Researcher: The target is profilin, from Clupeocephala: MAEWRDYIKATLKEKFVEDVAIVGLYDNKAVWASKPGGVLAAICPPEVEALVGKDRGSLLQEGVSVGGRKMAVIRDHMTGPETEILFIDIRTKGSESLALTVALTTKALVFVMGKRGVHGGIVNKKVCDMAKYLRERGV

The starting design is a 66-residue minibinder: SEPEREARRARERLDRARAPAMAMKRRVDEKGYENWSPEEERELQRLLDVADDAREEYKEAARRAA

How does it sit?

Modeller: All structures and outcomes here are computed, not measured. Binder residues we discuss are numbered below 60, and target residues from 60 up. On helix 1, Arg18 pairs with profilin's Glu62, Lys25 hydrogen-bonds to the backbone of Leu60 and Val73, and Asp29 meets Arg75 and His77. In the loop, Tyr33 rests against Asp89, Gly120 and Gly121. On helix 2, Leu44 covers Ile74, while Glu41 and Asp52 form salt bridges with Arg91 and Lys93, respectively.

Researcher: What is your verdict on Arg18Trp?

Modeller: Unfavourable; predicted binding goes down. Tryptophan cannot replace the salt bridge to profilin's Glu62, which may explain it, though the variant has no reliable pose.

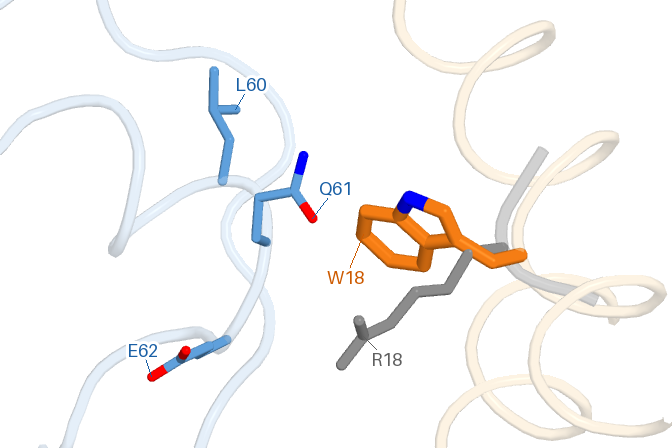
Arg18Trp near target Gln61 and Glu62, with the old side chain gray, the new one orange and target residues blue. The close-ups each come from a single predicted structure, whose polar contacts are dashed; some don't hold up in repeat predictions, and the text doesn't count them.

Researcher: Would you expect Arg18Ser + Tyr33His + Glu41Asp to help engagement?

Modeller: No, it is expected to hinder it. His33 gains a hydrogen bond to profilin's Asp89, but Ser18 loses Glu62, and the shorter Asp41 keeps Arg91 while releasing His119 and Gly120. No single change can be blamed.

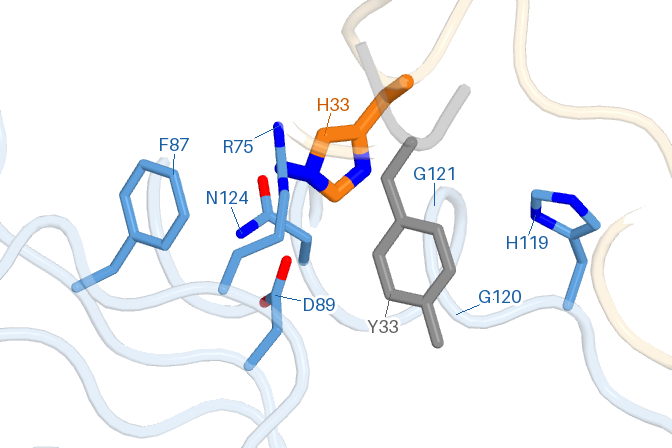
Tyr33His near target Arg75, Asp89 and Gly120.

Researcher: Predict the effect of Arg18Asn + Lys25Leu + Asp29Gln on complex formation.

Modeller: It is predicted to be strongly disfavoured. Three charged residues that contacted profilin leave helix 1 together, and without a dependable pose I cannot say what their replacements do.

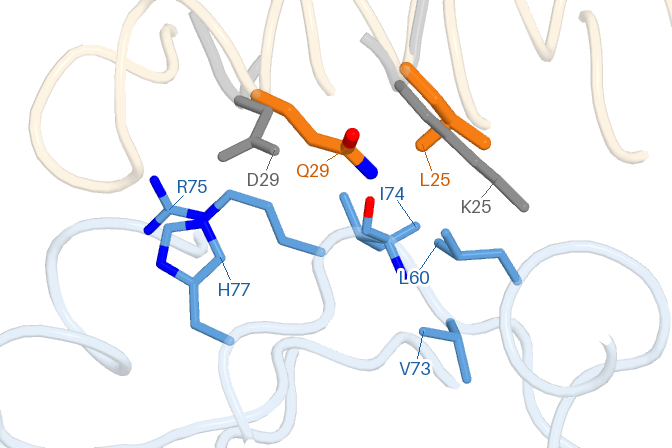
Lys25Leu and Asp29Gln, laid onto the earlier pose, near target Leu60, Ile74 and His77.

Researcher: Does Glu41Met make the binder less effective?

Modeller: No, it is predicted to be more effective, and this becomes the working design. Glutamate's salt bridge to profilin's Arg91 and hydrogen bonds to His119 and Gly120 give way to methionine lying against Arg91, while Tyr33 picks up Arg75. A flexible nonpolar chain may be cheaper to bury here than a charge.

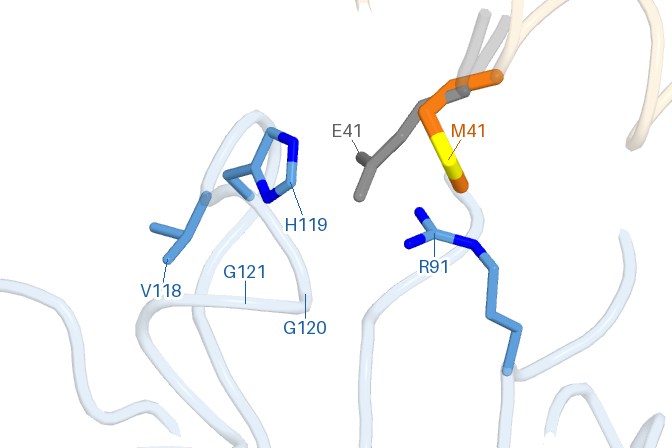
Glu41Met near target Arg91, His119 and Gly120.

Researcher: Following Ala21Lys, how does the binder compare with the working design?

Modeller: It is predicted to bind far better, so the change stays. Alanine made no lasting contact from helix 1, whereas lysine hydrogen-bonds to the backbone of profilin's Gln61, probably thanks to its reach. Leu48 also meets Ala72, and a like-charge encounter between Arg55 and Lys70 disappears.

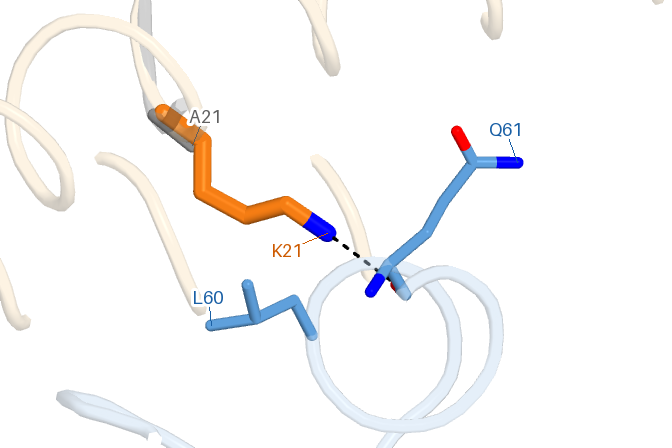
Ala21Lys near target Leu60 and Gln61.

Researcher: How would you judge Tyr33Gln + Trp36Tyr + Met41Gln?

Modeller: Very unfavourable; computed binding falls sharply. Position 33 gives up profilin's Ile74, Asp89, Arg91 and Gly120 for Asn124 and Lys125. Tyr36 keeps its backbone bond to His119, and Gln41 adds one to Gly120. Losing the ring and the methionine may outweigh the new contacts, but this step cannot separate them.

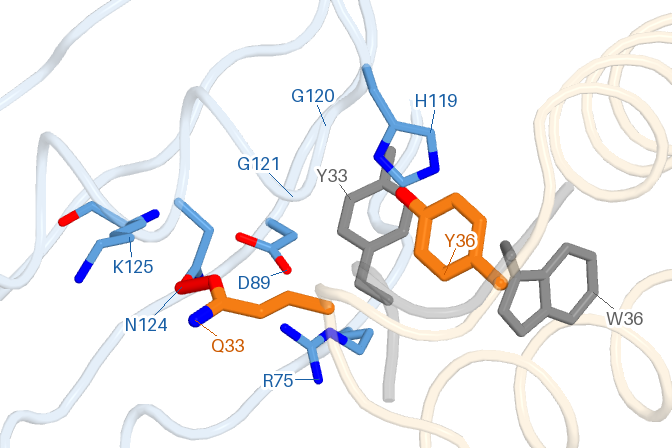
Tyr33Gln and Trp36Tyr near target Asp89, His119 and Asn124.

Researcher: Should Lys21Arg + Glu34Tyr + Arg55Tyr help the binder engage?

Modeller: No, the prediction is much poorer engagement. Lys21 bonded to profilin's Gln61, Arg55 paired with Glu62, and Glu34 only grazed the surface. The variant cannot be placed reliably, so the cause stays open.

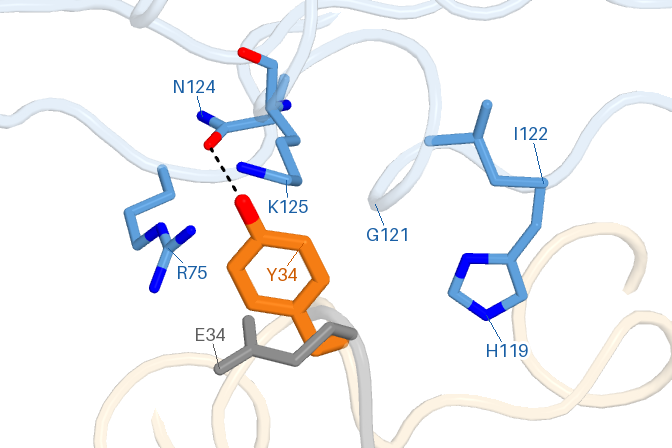
Glu34Tyr near target Arg75, His119 and Gly121.

Researcher: What does Met22Phe do to complex formation?

Modeller: It is predicted to disfavour it heavily. Methionine on helix 1 lay against profilin's Leu60 and Gln61; phenylalanine keeps only Gln61. Arg18 and Lys21 also lose contacts with Gln61, suggesting that the rigid ring disturbs its neighbours.

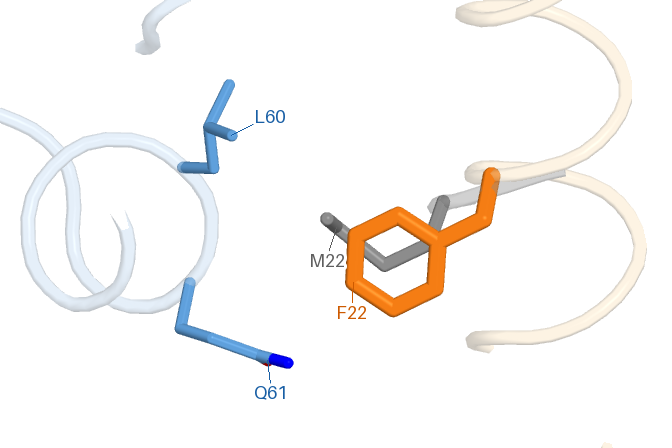
Met22Phe near target Leu60 and Gln61.

Researcher: Does Asp29Glu render the binder less effective?

Modeller: Yes, less effective in the prediction. The longer acid retains profilin's Arg75 and the hydrogen bond to His77, but no longer nestles against that histidine, and Met22 loses Gln61. The fit may be looser.

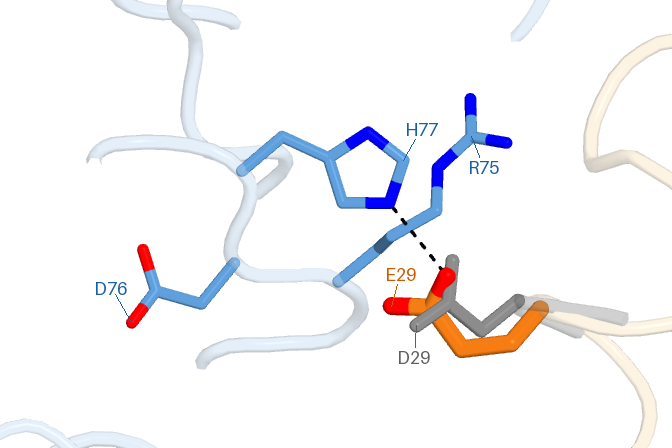
Asp29Glu near target Arg75 and His77.

Researcher: How does Lys25Leu + Asp29Glu + Trp36Leu compare with the working design?

Modeller: Its modelled binding is better, and all three changes carry forward. Leu25 trades lysine's bonds to the target backbone for nonpolar contact with Ile74. Glu29 holds Arg75 and His77, Leu36 keeps the backbone bond to His119, and Lys21 switches to Leu60's backbone. Since Asp29Glu alone hurt, the gain plausibly comes from a leucine or from the combination.

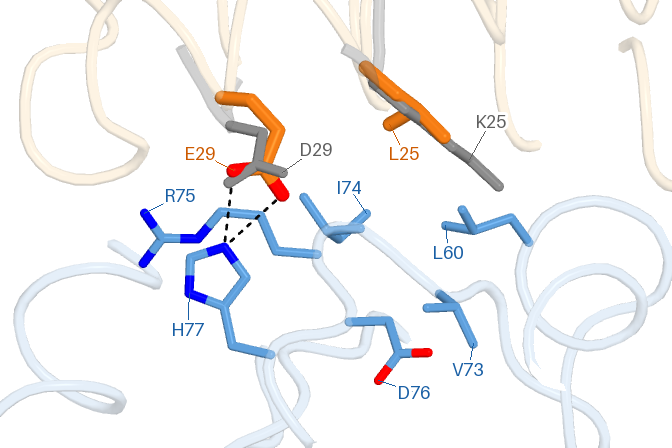
Asp29Glu and Lys25Leu near target Ile74, Arg75 and His77.

Researcher: What verdict would you give Leu25Ile + Glu34Gln + Leu48Ile?

Modeller: Unfavourable, with a large drop in predicted binding. Ile25 only brushes profilin's Ile74, and Ile48 on helix 2 keeps Ala72 but loses Ile74 and Arg91. Gln34 stays peripheral. Branching nearer the backbone may spoil the fit, although neither isoleucine is tested alone.

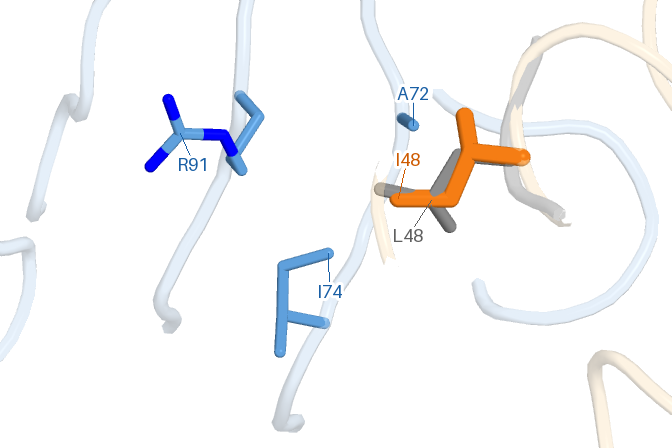
Leu48Ile near target Ala72, Ile74 and Arg91.

Researcher: Would you expect Glu34Lys to help?

Modeller: No, predicted engagement is about the same, so Glu34 stays. Either side chain merely skims profilin's His119 and Gly121, probably why reversing the charge is tolerated. Tyr33 loses its hydrogen bond to Arg91 without evident cost.

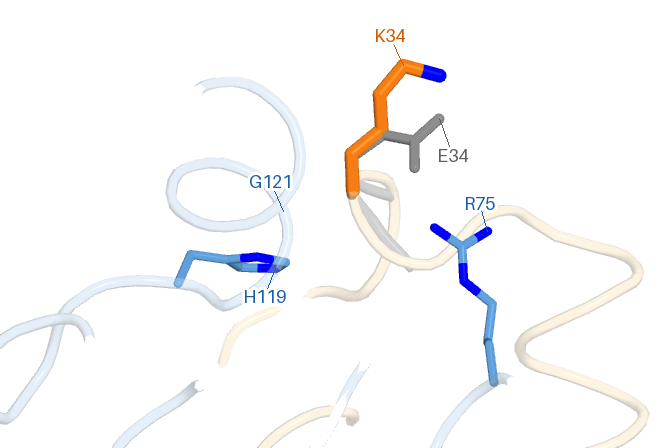
Glu34Lys near target Arg75, His119 and Gly121.

Researcher: Predict how Glu34Lys + Leu36Val + Gln45Ala affects complex formation.

Modeller: It is computed to be strongly disfavoured. From helix 2, Gln45 hydrogen-bonded to profilin's Arg91, Ser97 and the Thr92 backbone, which alanine's methyl group cannot do. That is a likely cause, though Val36 may contribute despite keeping its backbone bond to His119.

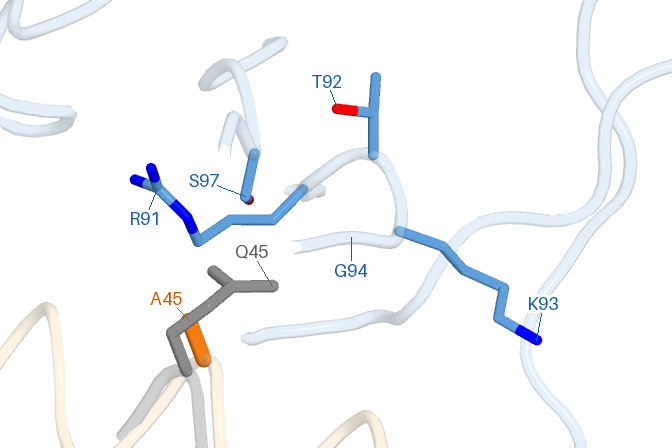
Gln45Ala near target Arg91, Thr92 and Ser97.

Researcher: Is the binder less effective with Tyr33His alone?

Modeller: Yes, predicted to be far less effective. Histidine hydrogen-bonds to profilin's Asp89 and stays against Gly120, but gives up Ile74, Arg75 and Arg91. The smaller ring seems to cover too little of this patch.

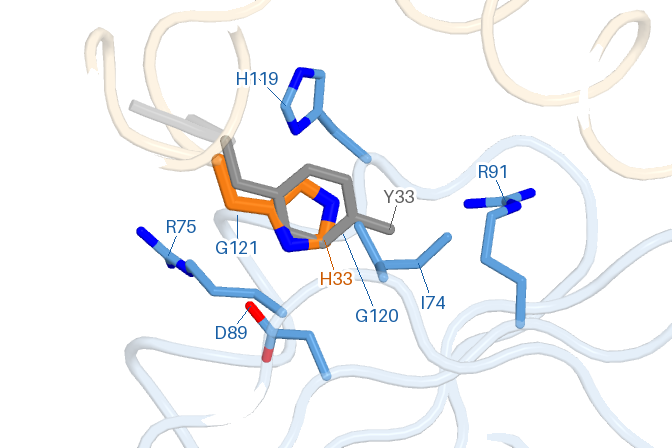
Tyr33His near target Ile74, Asp89 and Arg91.

Researcher: After Lys21Ser, how does binding compare with the working design?

Modeller: It is modelled as worse. Serine appears too short to reach the backbone of profilin's Leu60. Arg18 also loses its salt bridge to Glu62, and Leu48 slips off Ile74 and Arg91.

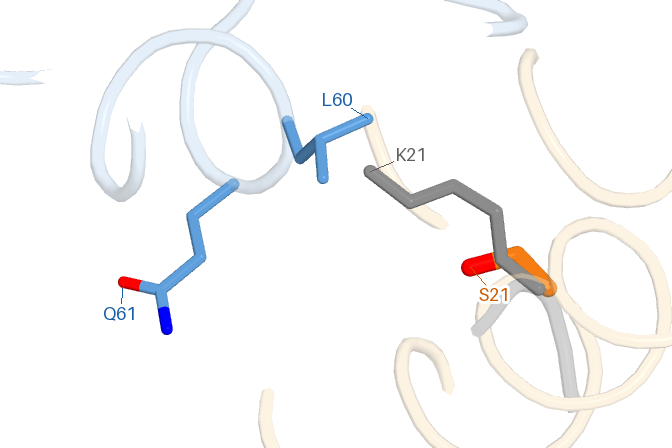
Lys21Ser near target Leu60 and Gln61.

Researcher: What is your verdict on Met41Gln alone?

Modeller: Very unfavourable; expected binding drops steeply. Both side chains lie against profilin's His119, while Leu48 loses Arg91 and Glu34 gains a salt bridge to Arg75. Those contacts hardly explain so large a drop, but a nonpolar preference would fit methionine beating both glutamine and glutamate.

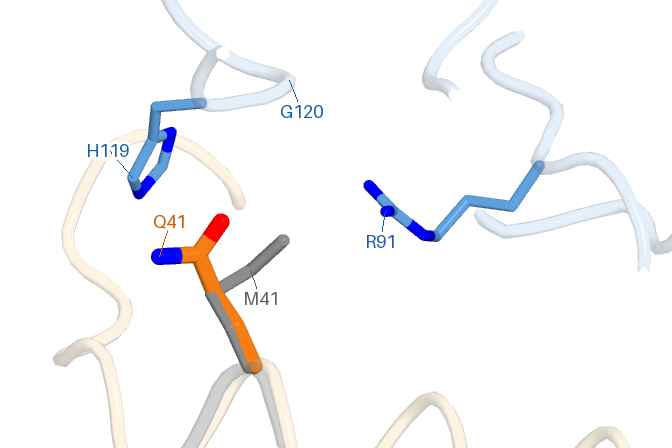
Met41Gln near target Arg91, His119 and Gly120.

Researcher: Should Tyr33Lys + Asp52Glu + Arg55Gly help engagement?

Modeller: No, it is expected to hinder it greatly, and no trustworthy pose emerges. The changes remove the tyrosine ring, lengthen the acid that paired with profilin's Lys70 and Lys93, and take a partner from Glu62. Glycine may also weaken helix 2.

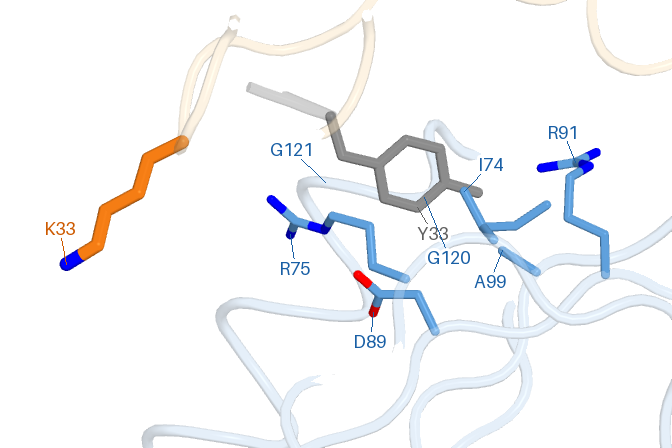
Tyr33Lys, laid onto the earlier pose, near target Ile74, Asp89 and Arg91.

Researcher: What do you predict for complex formation with Tyr33Phe?

Modeller: It is predicted to be strongly disfavoured. The ring keeps its contacts, but without the hydroxyl it cannot bond to profilin's Arg91. Gln45 also loses Thr92, and Leu48 loses Arg91. The hydroxyl may help organise this region, though its bond vanished harmlessly with Glu34Lys, so the explanation is incomplete.

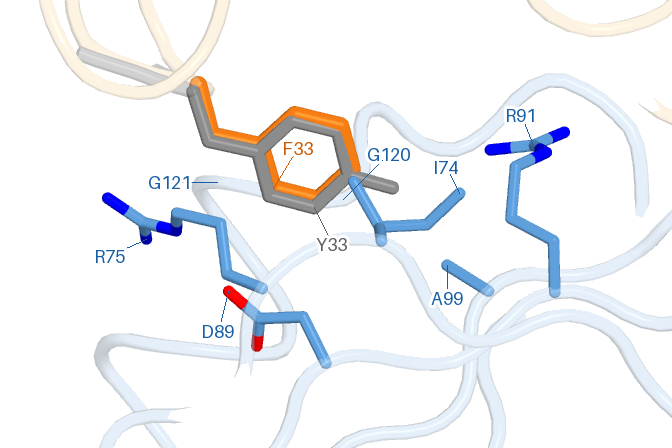
Tyr33Phe near target Ile74, Asp89 and Arg91.

Researcher: Which design comes out best overall?

Modeller: The one carrying Ala21Lys + Lys25Leu + Asp29Glu + Trp36Leu + Glu41Met. It is predicted to bind far better than the start, with a confidently modelled interface: SEPEREARRARERLDRARAPKMAMLRRVEEKGYENLSPEEMRELQRLLDVADDAREEYKEAARRAA

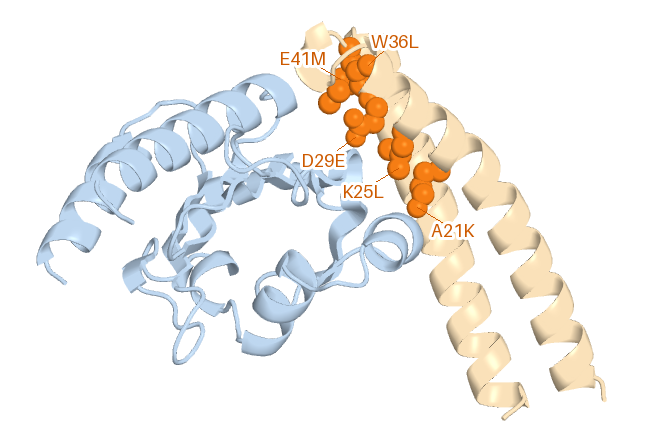
The final complex, with the target pale blue, the binder pale orange and side chains that differ from the start as orange spheres.

Researcher: What does this target want from a binder?

Modeller: The predictions favour a nonpolar centre, with binder Leu25, Leu44 and Leu48 around profilin's Ile74, and Met41 against His119. Single changes most clearly support tyrosine at 33, with both ring and hydroxyl, flexible methionines at 22 and 41, and a lysine at 21 that reaches the target backbone.

Around that centre they favour polar partners: Arg18 for profilin's Glu62, an acid at 29 for Arg75 and His77, Gln45 for Arg91 and Ser97, and Asp52 for Lys70 and Lys93, though the evidence for these is less direct. Position 34 tolerates either charge, and 36 makes its contact through the backbone.

They argue against bulky rings at 18 or 22, short side chains at 21, polar ones at 41, and even close substitutes for Tyr33. Less certainly, they also disfavour isoleucines at 25 and 48.